Researcher: What is the target, and where does the binder sit?

Modeller: It is a bacterial DUF1330 domain-containing protein. The binder, a nanobody, lies across a site made of helices, strands and loops. All structures and outcomes here are computed predictions, not measurements.

Researcher: The target sequence is: MIKPAYWMARSQVINPAEYSEYVKRAGPASRDYGAEILSRGGRFEILEGTLQFQRFVLVKYPSFDAAMDFYHSQAYREAAAFRLSGAGINELVIVEGEDSG

The starting nanobody is: EVKLVESGGGLVQPGGSLRLSCAASGFTFSDYQMGWYRQTPGKQRDLVADISTSGNPAYGDSVKGRFTISRDNTKNTVYLQMNSLKPEDTAVYYCARFDSEWDFADFYWGQGTQVTVSS

Structure prediction before any mutation:
């Protein structure tokens, strides 16, 4: 039974035009790795904490390895270059789920 | 039709203050994160401030402590109070609505309002 994994990010958009280039490329490329977008910039509420992130992303992958393979893929690295140039600040984690079926 | 109309820009001396307003229509304002971005000639738009649906603000590094973003959901308006203005704050200031339904990259923009800080 293969456990799913969750790509969880919080971010702050600094330069919208360049950040848009990241999202436009990363989103489609993730589909090759089985990505299911659960939330991407949707409504959120910060209930505790002091960090000022204003965008939250939640993506389900069929396995931990699939999510890690996407993160290390050439396609993702090319997309990420747009945000790593200073267009956004991201904190990103991949977490294995217990909700496998 | 989504409309964002900025006002309150103008010419001000260094150290002065301005208050920008953005009147929003054509959508359920309280459901959307709103923001202010600015653009100087030859550059792309950069974050000044944004504010979540519940009123949590965030600021670009160059304006922290000097600018305050706020929103009034009863008036469908987002505000930017700009204090201690510097010549480097000279820019066109744009109101933005974040589009969270499809692609975060599709911001809706107002027409912009010019802010000029010079002695």

What holds them together?

Modeller: Numbering each chain sequentially, the binder's framework residues Y37 and W109, with F107 in CDR3, rest against target P16. Binder Q33, D50 and N56 hydrogen-bond to target Q54, and binder S54 to target E45. Each trial is compared with the reference, the best design so far.

Researcher: Should D103T/A105V go into the affinity-maturation round?

Modeller: Optional; predicted binding seems unaffected. In CDR3, residue 103 only grazes the target in either form. A105 just reaches target S20, whereas valine settles against the helix at Y19, S20 and V23. The added contact brings the pair no clear benefit, so the start remains the reference.

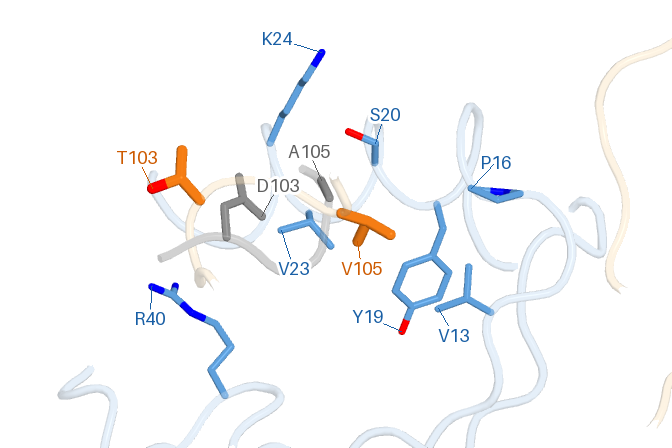
D103T/A105V near target Y19, S20, V23 and R40, with old side chains gray, new ones orange and target residues blue. Each close-up shows one of several predicted models, with close polar atoms joined by dashes; a bond that most other predictions lack is treated as absent in the text.

Researcher: True or false: compared with the reference, S54H/F104Q changes binding very little.

Modeller: False; modelled binding deteriorates. In CDR2, histidine gives up the serine's hydrogen bond to target E45 and leans on target R43. In CDR3, F104 has no stable partner, and glutamine only brushes target V23. The lost bond is a plausible cause, though the two changes cannot be separated. Neither is kept.

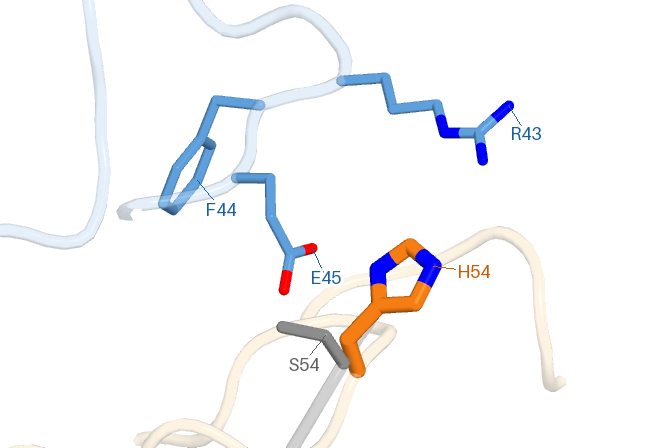
S54H beside target R43, F44 and E45.

Researcher: How's binding affected by P57V?

Modeller: It isn't, really, in the prediction. This CDR2 proline skims target Q52 and Q54, and valine skims only Q52. Neighbouring binder N56 gains contact with target I46, but position 57 itself looks peripheral. The reference stands.

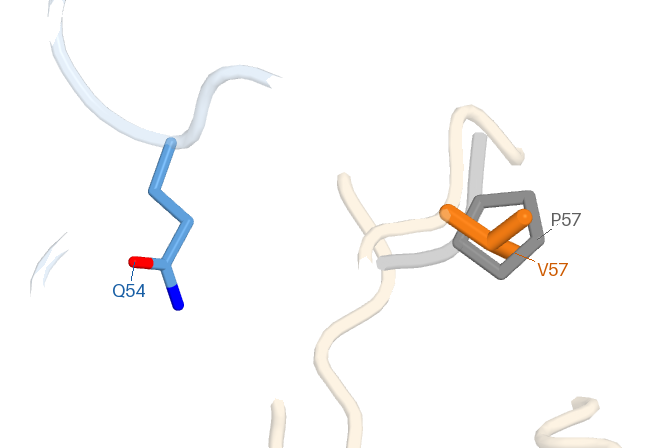
P57V near target Q54.

Researcher: Does F104E/F107I cost us anything in binding?

Modeller: Yes, predicted binding falls, so both are dropped. Residue 104 has no steady contact before or after. Isoleucine at 107 still meets target P16, but may cover the proline ring less well than a flat aromatic ring does. Binder D50 also loses its hydrogen bond to target Q54, while the backbone of binder P57 gains one. Either change could be responsible.

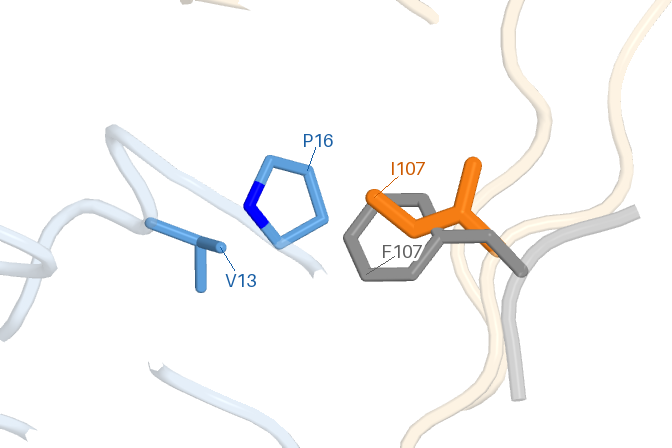
F107I beside target V13 and P16.

Researcher: Should D50L go into affinity maturation?

Modeller: Optional; computed binding is about level. Leucine in CDR2 still lies against target Q54 but cannot make the aspartate's hydrogen bond. Binder S52 loses contact with target F44, while binder T53 bonds to target E45 and binder F98 meets Q54. These shifts may cancel out. D50 stays.

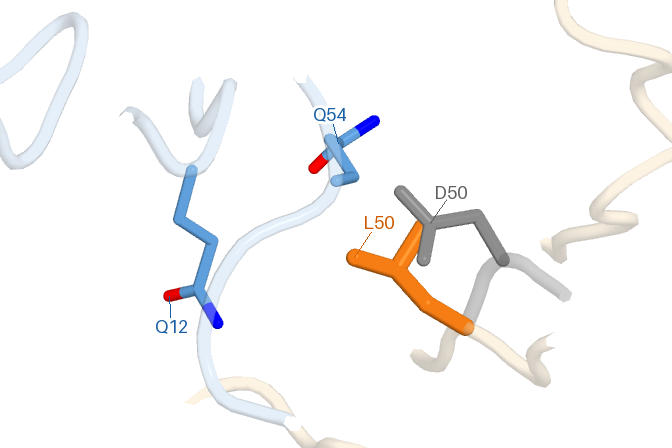
D50L beside target Q12 and Q54.

Researcher: True or false: T53S makes little difference to binding.

Modeller: True, as modelled. The CDR2 threonine only grazes target R43, and serine does likewise with target F44. Removing a methyl group seems to matter little at this edge of the interface, and the reference is unchanged.

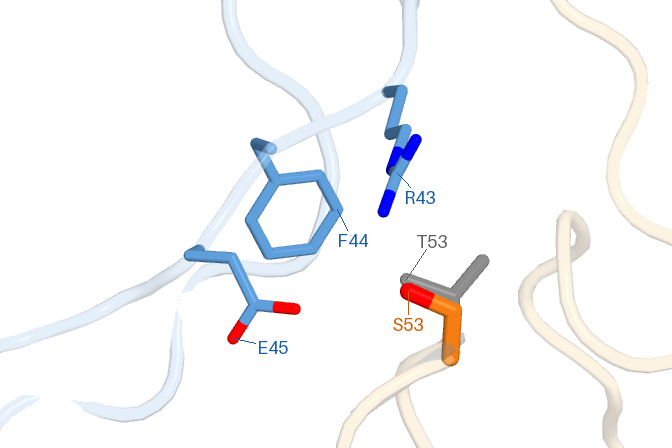
T53S near target R43, F44 and E45.

Researcher: How does A105S affect binding?

Modeller: Negatively, by prediction, so it is set aside. The alanine's light touch on target S20 goes, and serine finds no lasting partner, although binder F104 now rests on S20. A small polar group may be a poor match for the largely hydrophobic helix face nearby.

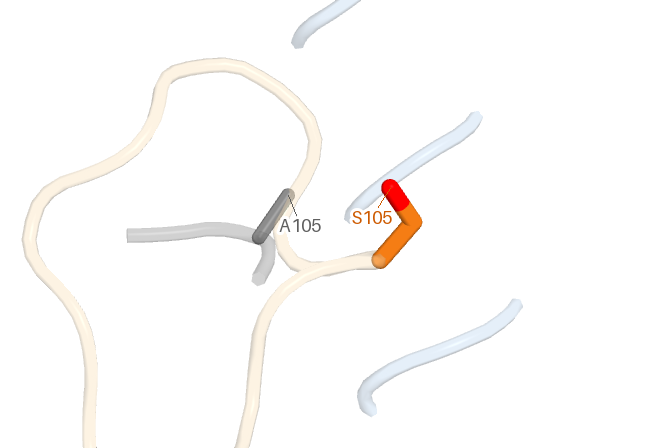
A105S, with the old binder laid onto the new pose and no target residue close enough to draw.

Researcher: Does A58S/A105L cost us any binding?

Modeller: No, it brings a large predicted gain and becomes the reference. Where alanine hardly reaches the target, L105 nestles against target V13, Y19 and V23 and makes a backbone hydrogen bond to S20. In CDR2, residue 58 keeps contact with target Q52 but leaves Q54. Binder S100 gains a hydrogen bond to target R55, and binder D50 loses its bond to Q54. Burying hydrophobic surface is a likely explanation, but neither change is tested alone.

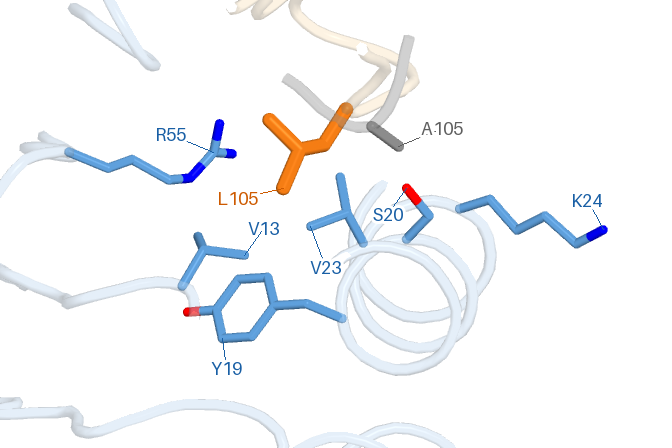
A105L among target V13, Y19, S20, V23 and R55.

Researcher: Should Q33M/W102V go into the maturation round?

Modeller: No; it seems to undermine predicted binding severely. In CDR1, methionine lies against target F44 and Q54 but lacks the glutamine's hydrogen bond to the Q54 backbone. In CDR3, valine keeps the backbone bond to target R40 but loses the tryptophan's contact with R31. Binder S100 also lets go of target R55. New contacts, including a salt bridge from binder D103 to R40, do not compensate.

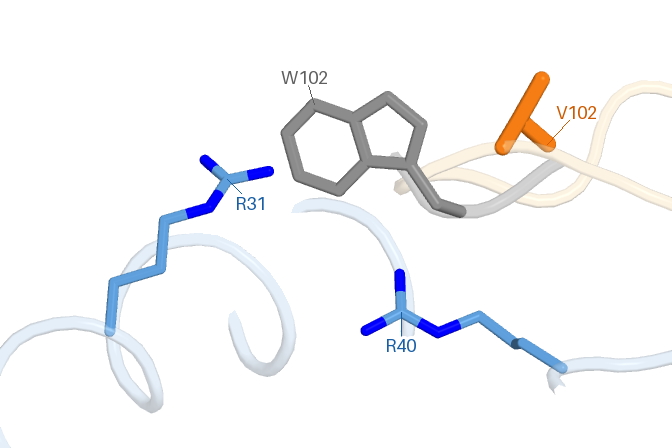
W102V near target R31 and R40.

Researcher: True or false: P57V/W102V leaves binding much as it is.

Modeller: False; computed binding improves, and this is the new reference. V102 trades target R31 for the hydrophobic strand residue I37, a natural partner for valine, and retains the backbone bond to R40. Residue 57 remains marginal. Binder D50 regains its bond to target Q54, while binder L105 slips off target V13. Since W102V appears in both pairs, Q33M is the likelier culprit in the previous trial.

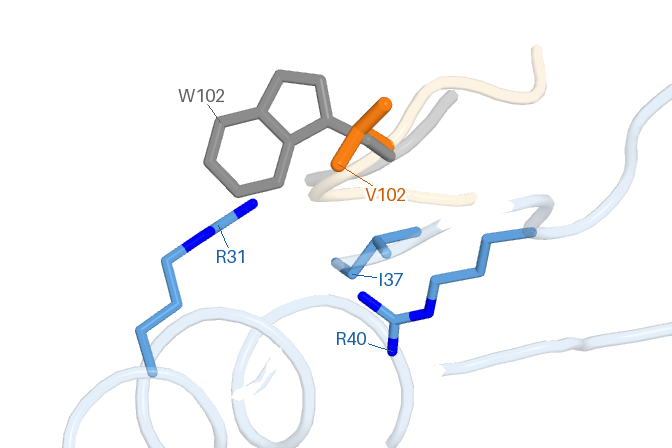
W102V near target R31, I37 and R40.

Researcher: How's binding affected by S58H/L105D?

Modeller: Very negatively, in the prediction, and the pair is discarded. In the reference, binder S58 hydrogen-bonds to target Q12, and binder L105 lies against target V23 and R55. The variant cannot be placed reliably, so its contacts are unknown. Aspartate might put a charge against hydrophobic surface, or histidine might crowd the serine's niche.

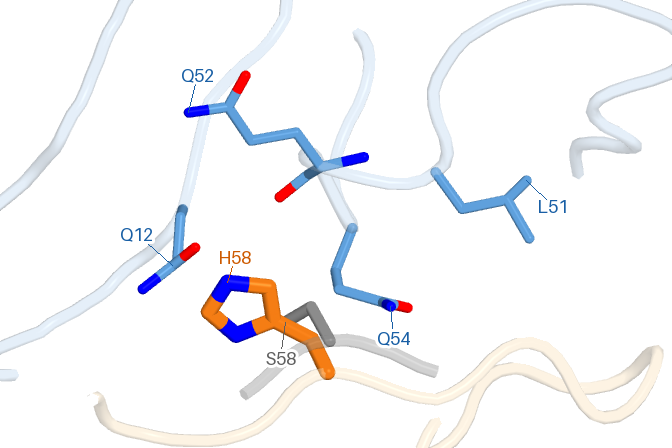
S58H with target Q12, L51, Q52 and Q54.

Researcher: Is there a binding cost to S52Y/D103G?

Modeller: Yes, a large predicted one, so neither is kept. In CDR2, tyrosine preserves the serine's contact with target F44 and adds hydrogen bonds to the backbone of F53 and Q54. However, binder Q33 and N56 lose their bonds to Q54, perhaps displaced by the bulky ring. Glycine also removes the salt bridge that D103 makes with target R31 in the reference. New contacts can come at the expense of existing ones.

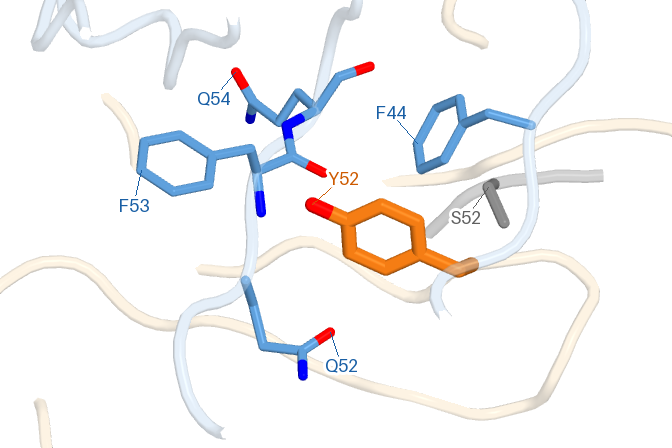
S52Y beside target F44, Q52, F53 and Q54.

Researcher: Should F98W go into affinity maturation?

Modeller: Yes; it seems to boost modelled binding, and it joins the reference. This CDR3 phenylalanine has no consistent target contact, whereas tryptophan reaches V13 on a target strand. The larger ring probably fills spare room against a hydrophobic side chain, and here the credit belongs to a single change.

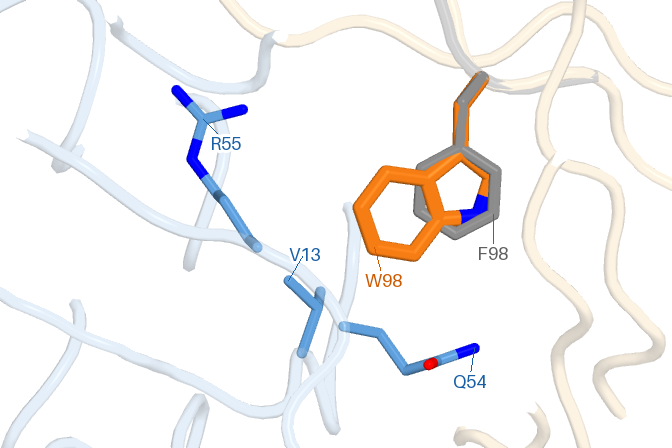
F98W near target V13, Q54 and R55.

Researcher: True or false: V57D changes binding very little.

Modeller: True, as predicted. Valine brushes target Q52 and Q54, and aspartate brushes L51 and Q54. Tolerance of even a charge suggests a mostly exposed position. The reference keeps V57.

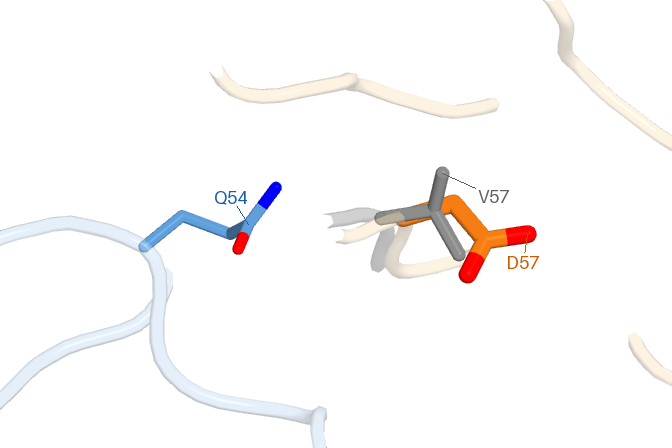
V57D near target Q54.

Researcher: How does binding respond to D50G/L105Y?

Modeller: Predicted binding drops sharply, and the reference stays. Glycine loses the aspartate's hydrogen bonds and close fit to target Q54. Tyrosine sits on target Y19 and S20, giving up the leucine's contacts with V23 and R55. Binder S100 loses its bond to R55, and binder V102 leaves target I37. A looser CDR2 or an oversized ring at 105 could each contribute.

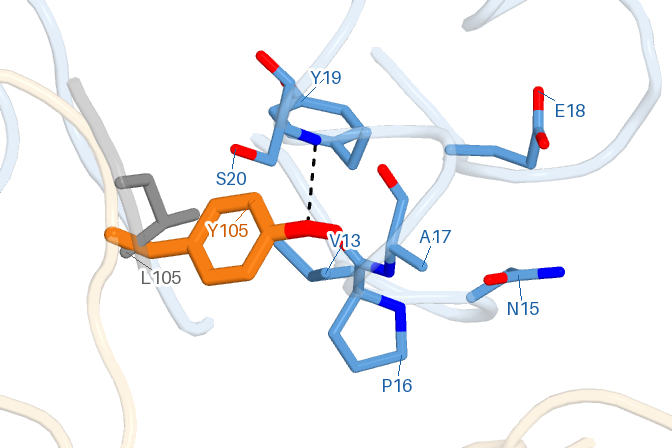
L105Y near target V13, P16, Y19 and S20.

Researcher: Does S54G/S58N cost us anything?

Modeller: Yes, some modelled binding is lost, so both are left out. Asparagine at 58 keeps the hydrogen bond to target Q12 and adds one to the Q52 backbone. Glycine at 54 has no hydroxyl to offer target E45, and binder V102 again leaves target I37. Both pairs that replace S54 lose its bond and fare worse, which implicates it without proving the case.

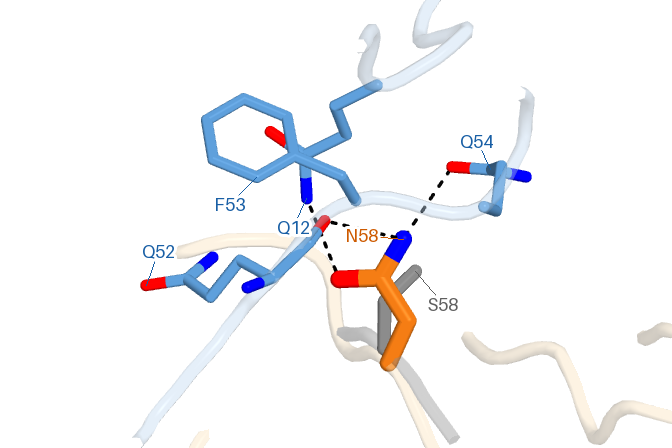
S58N beside target Q12, Q52, F53 and Q54.

Researcher: Should N56M go into the maturation round?

Modeller: No; it is expected to weaken binding. In CDR2, methionine keeps the asparagine's contacts with target F44 and I46 and extends to E45 and L51, but the backbone hydrogen bond to target Q54 disappears. Binder V102 also parts from target I37. The longer side chain may shift how the loop sits.

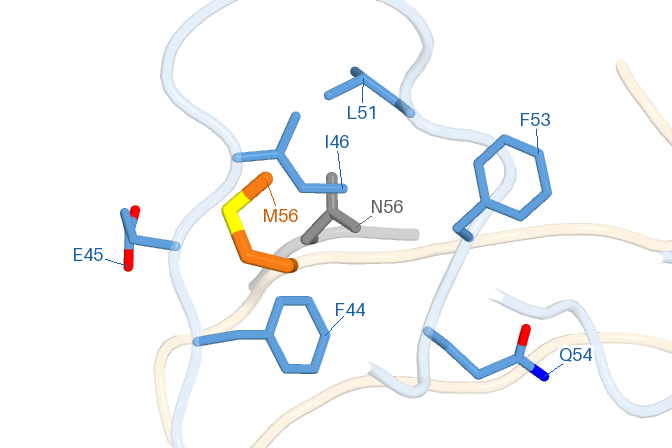
N56M among target F44, E45, I46, L51 and Q54.

Researcher: Which design is best overall?

Modeller: The one carrying P57V/A58S/F98W/W102V/A105L. Its predicted binding is far better than the start's, and its interface is modelled with confidence. Its sequence is: EVKLVESGGGLVQPGGSLRLSCAASGFTFSDYQMGWYRQTPGKQRDLVADISTSGNVSYGDSVKGRFTISRDNTKNTVYLQMNSLKPEDTAVYYCARWDSEVDFLDFYWGQGTQVTVSS

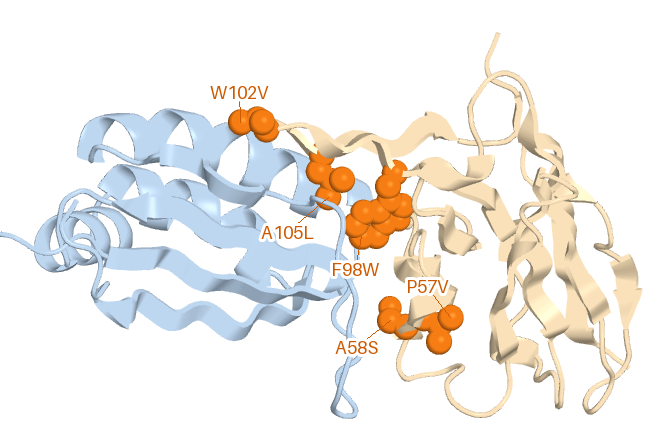
The whole final complex, with the target pale blue, the binder pale orange and side chains that differ from the start as orange spheres.

Researcher: What does this target want from a binder?

Modeller: The predictions favor well-sized hydrophobic side chains in CDR3: tryptophan at 98 against target V13, leucine at 105 against target V23 and R55, and valine at 102 against target I37. Only the tryptophan's benefit is isolated. Around them, binder S100 and D103 pair with target R55 and R31 respectively. The binder's aromatic Y37, F107 and W109 cover target P16, and its L47 pairs backbones with target I14.

In CDR1 and CDR2, they favor modest-sized polar residues: binder Q33, D50 and N56 around target Q54, and serines at 54 and 58 for target E45 and Q12. Binder position 57 is permissive, 53 accepts serine, and 50 tolerates leucine in the starting design.

They argue against serine at 105 and methionine at 56. With less certainty, because the changes come in pairs, they also disfavor aspartate or tyrosine at 105, bulky rings at 52 or 58, glycine at 50 or 103, and replacing Q33, S54 or F107. Added bulk looks most useful where it reaches hydrophobic target surface, and least useful where it crowds the polar loops.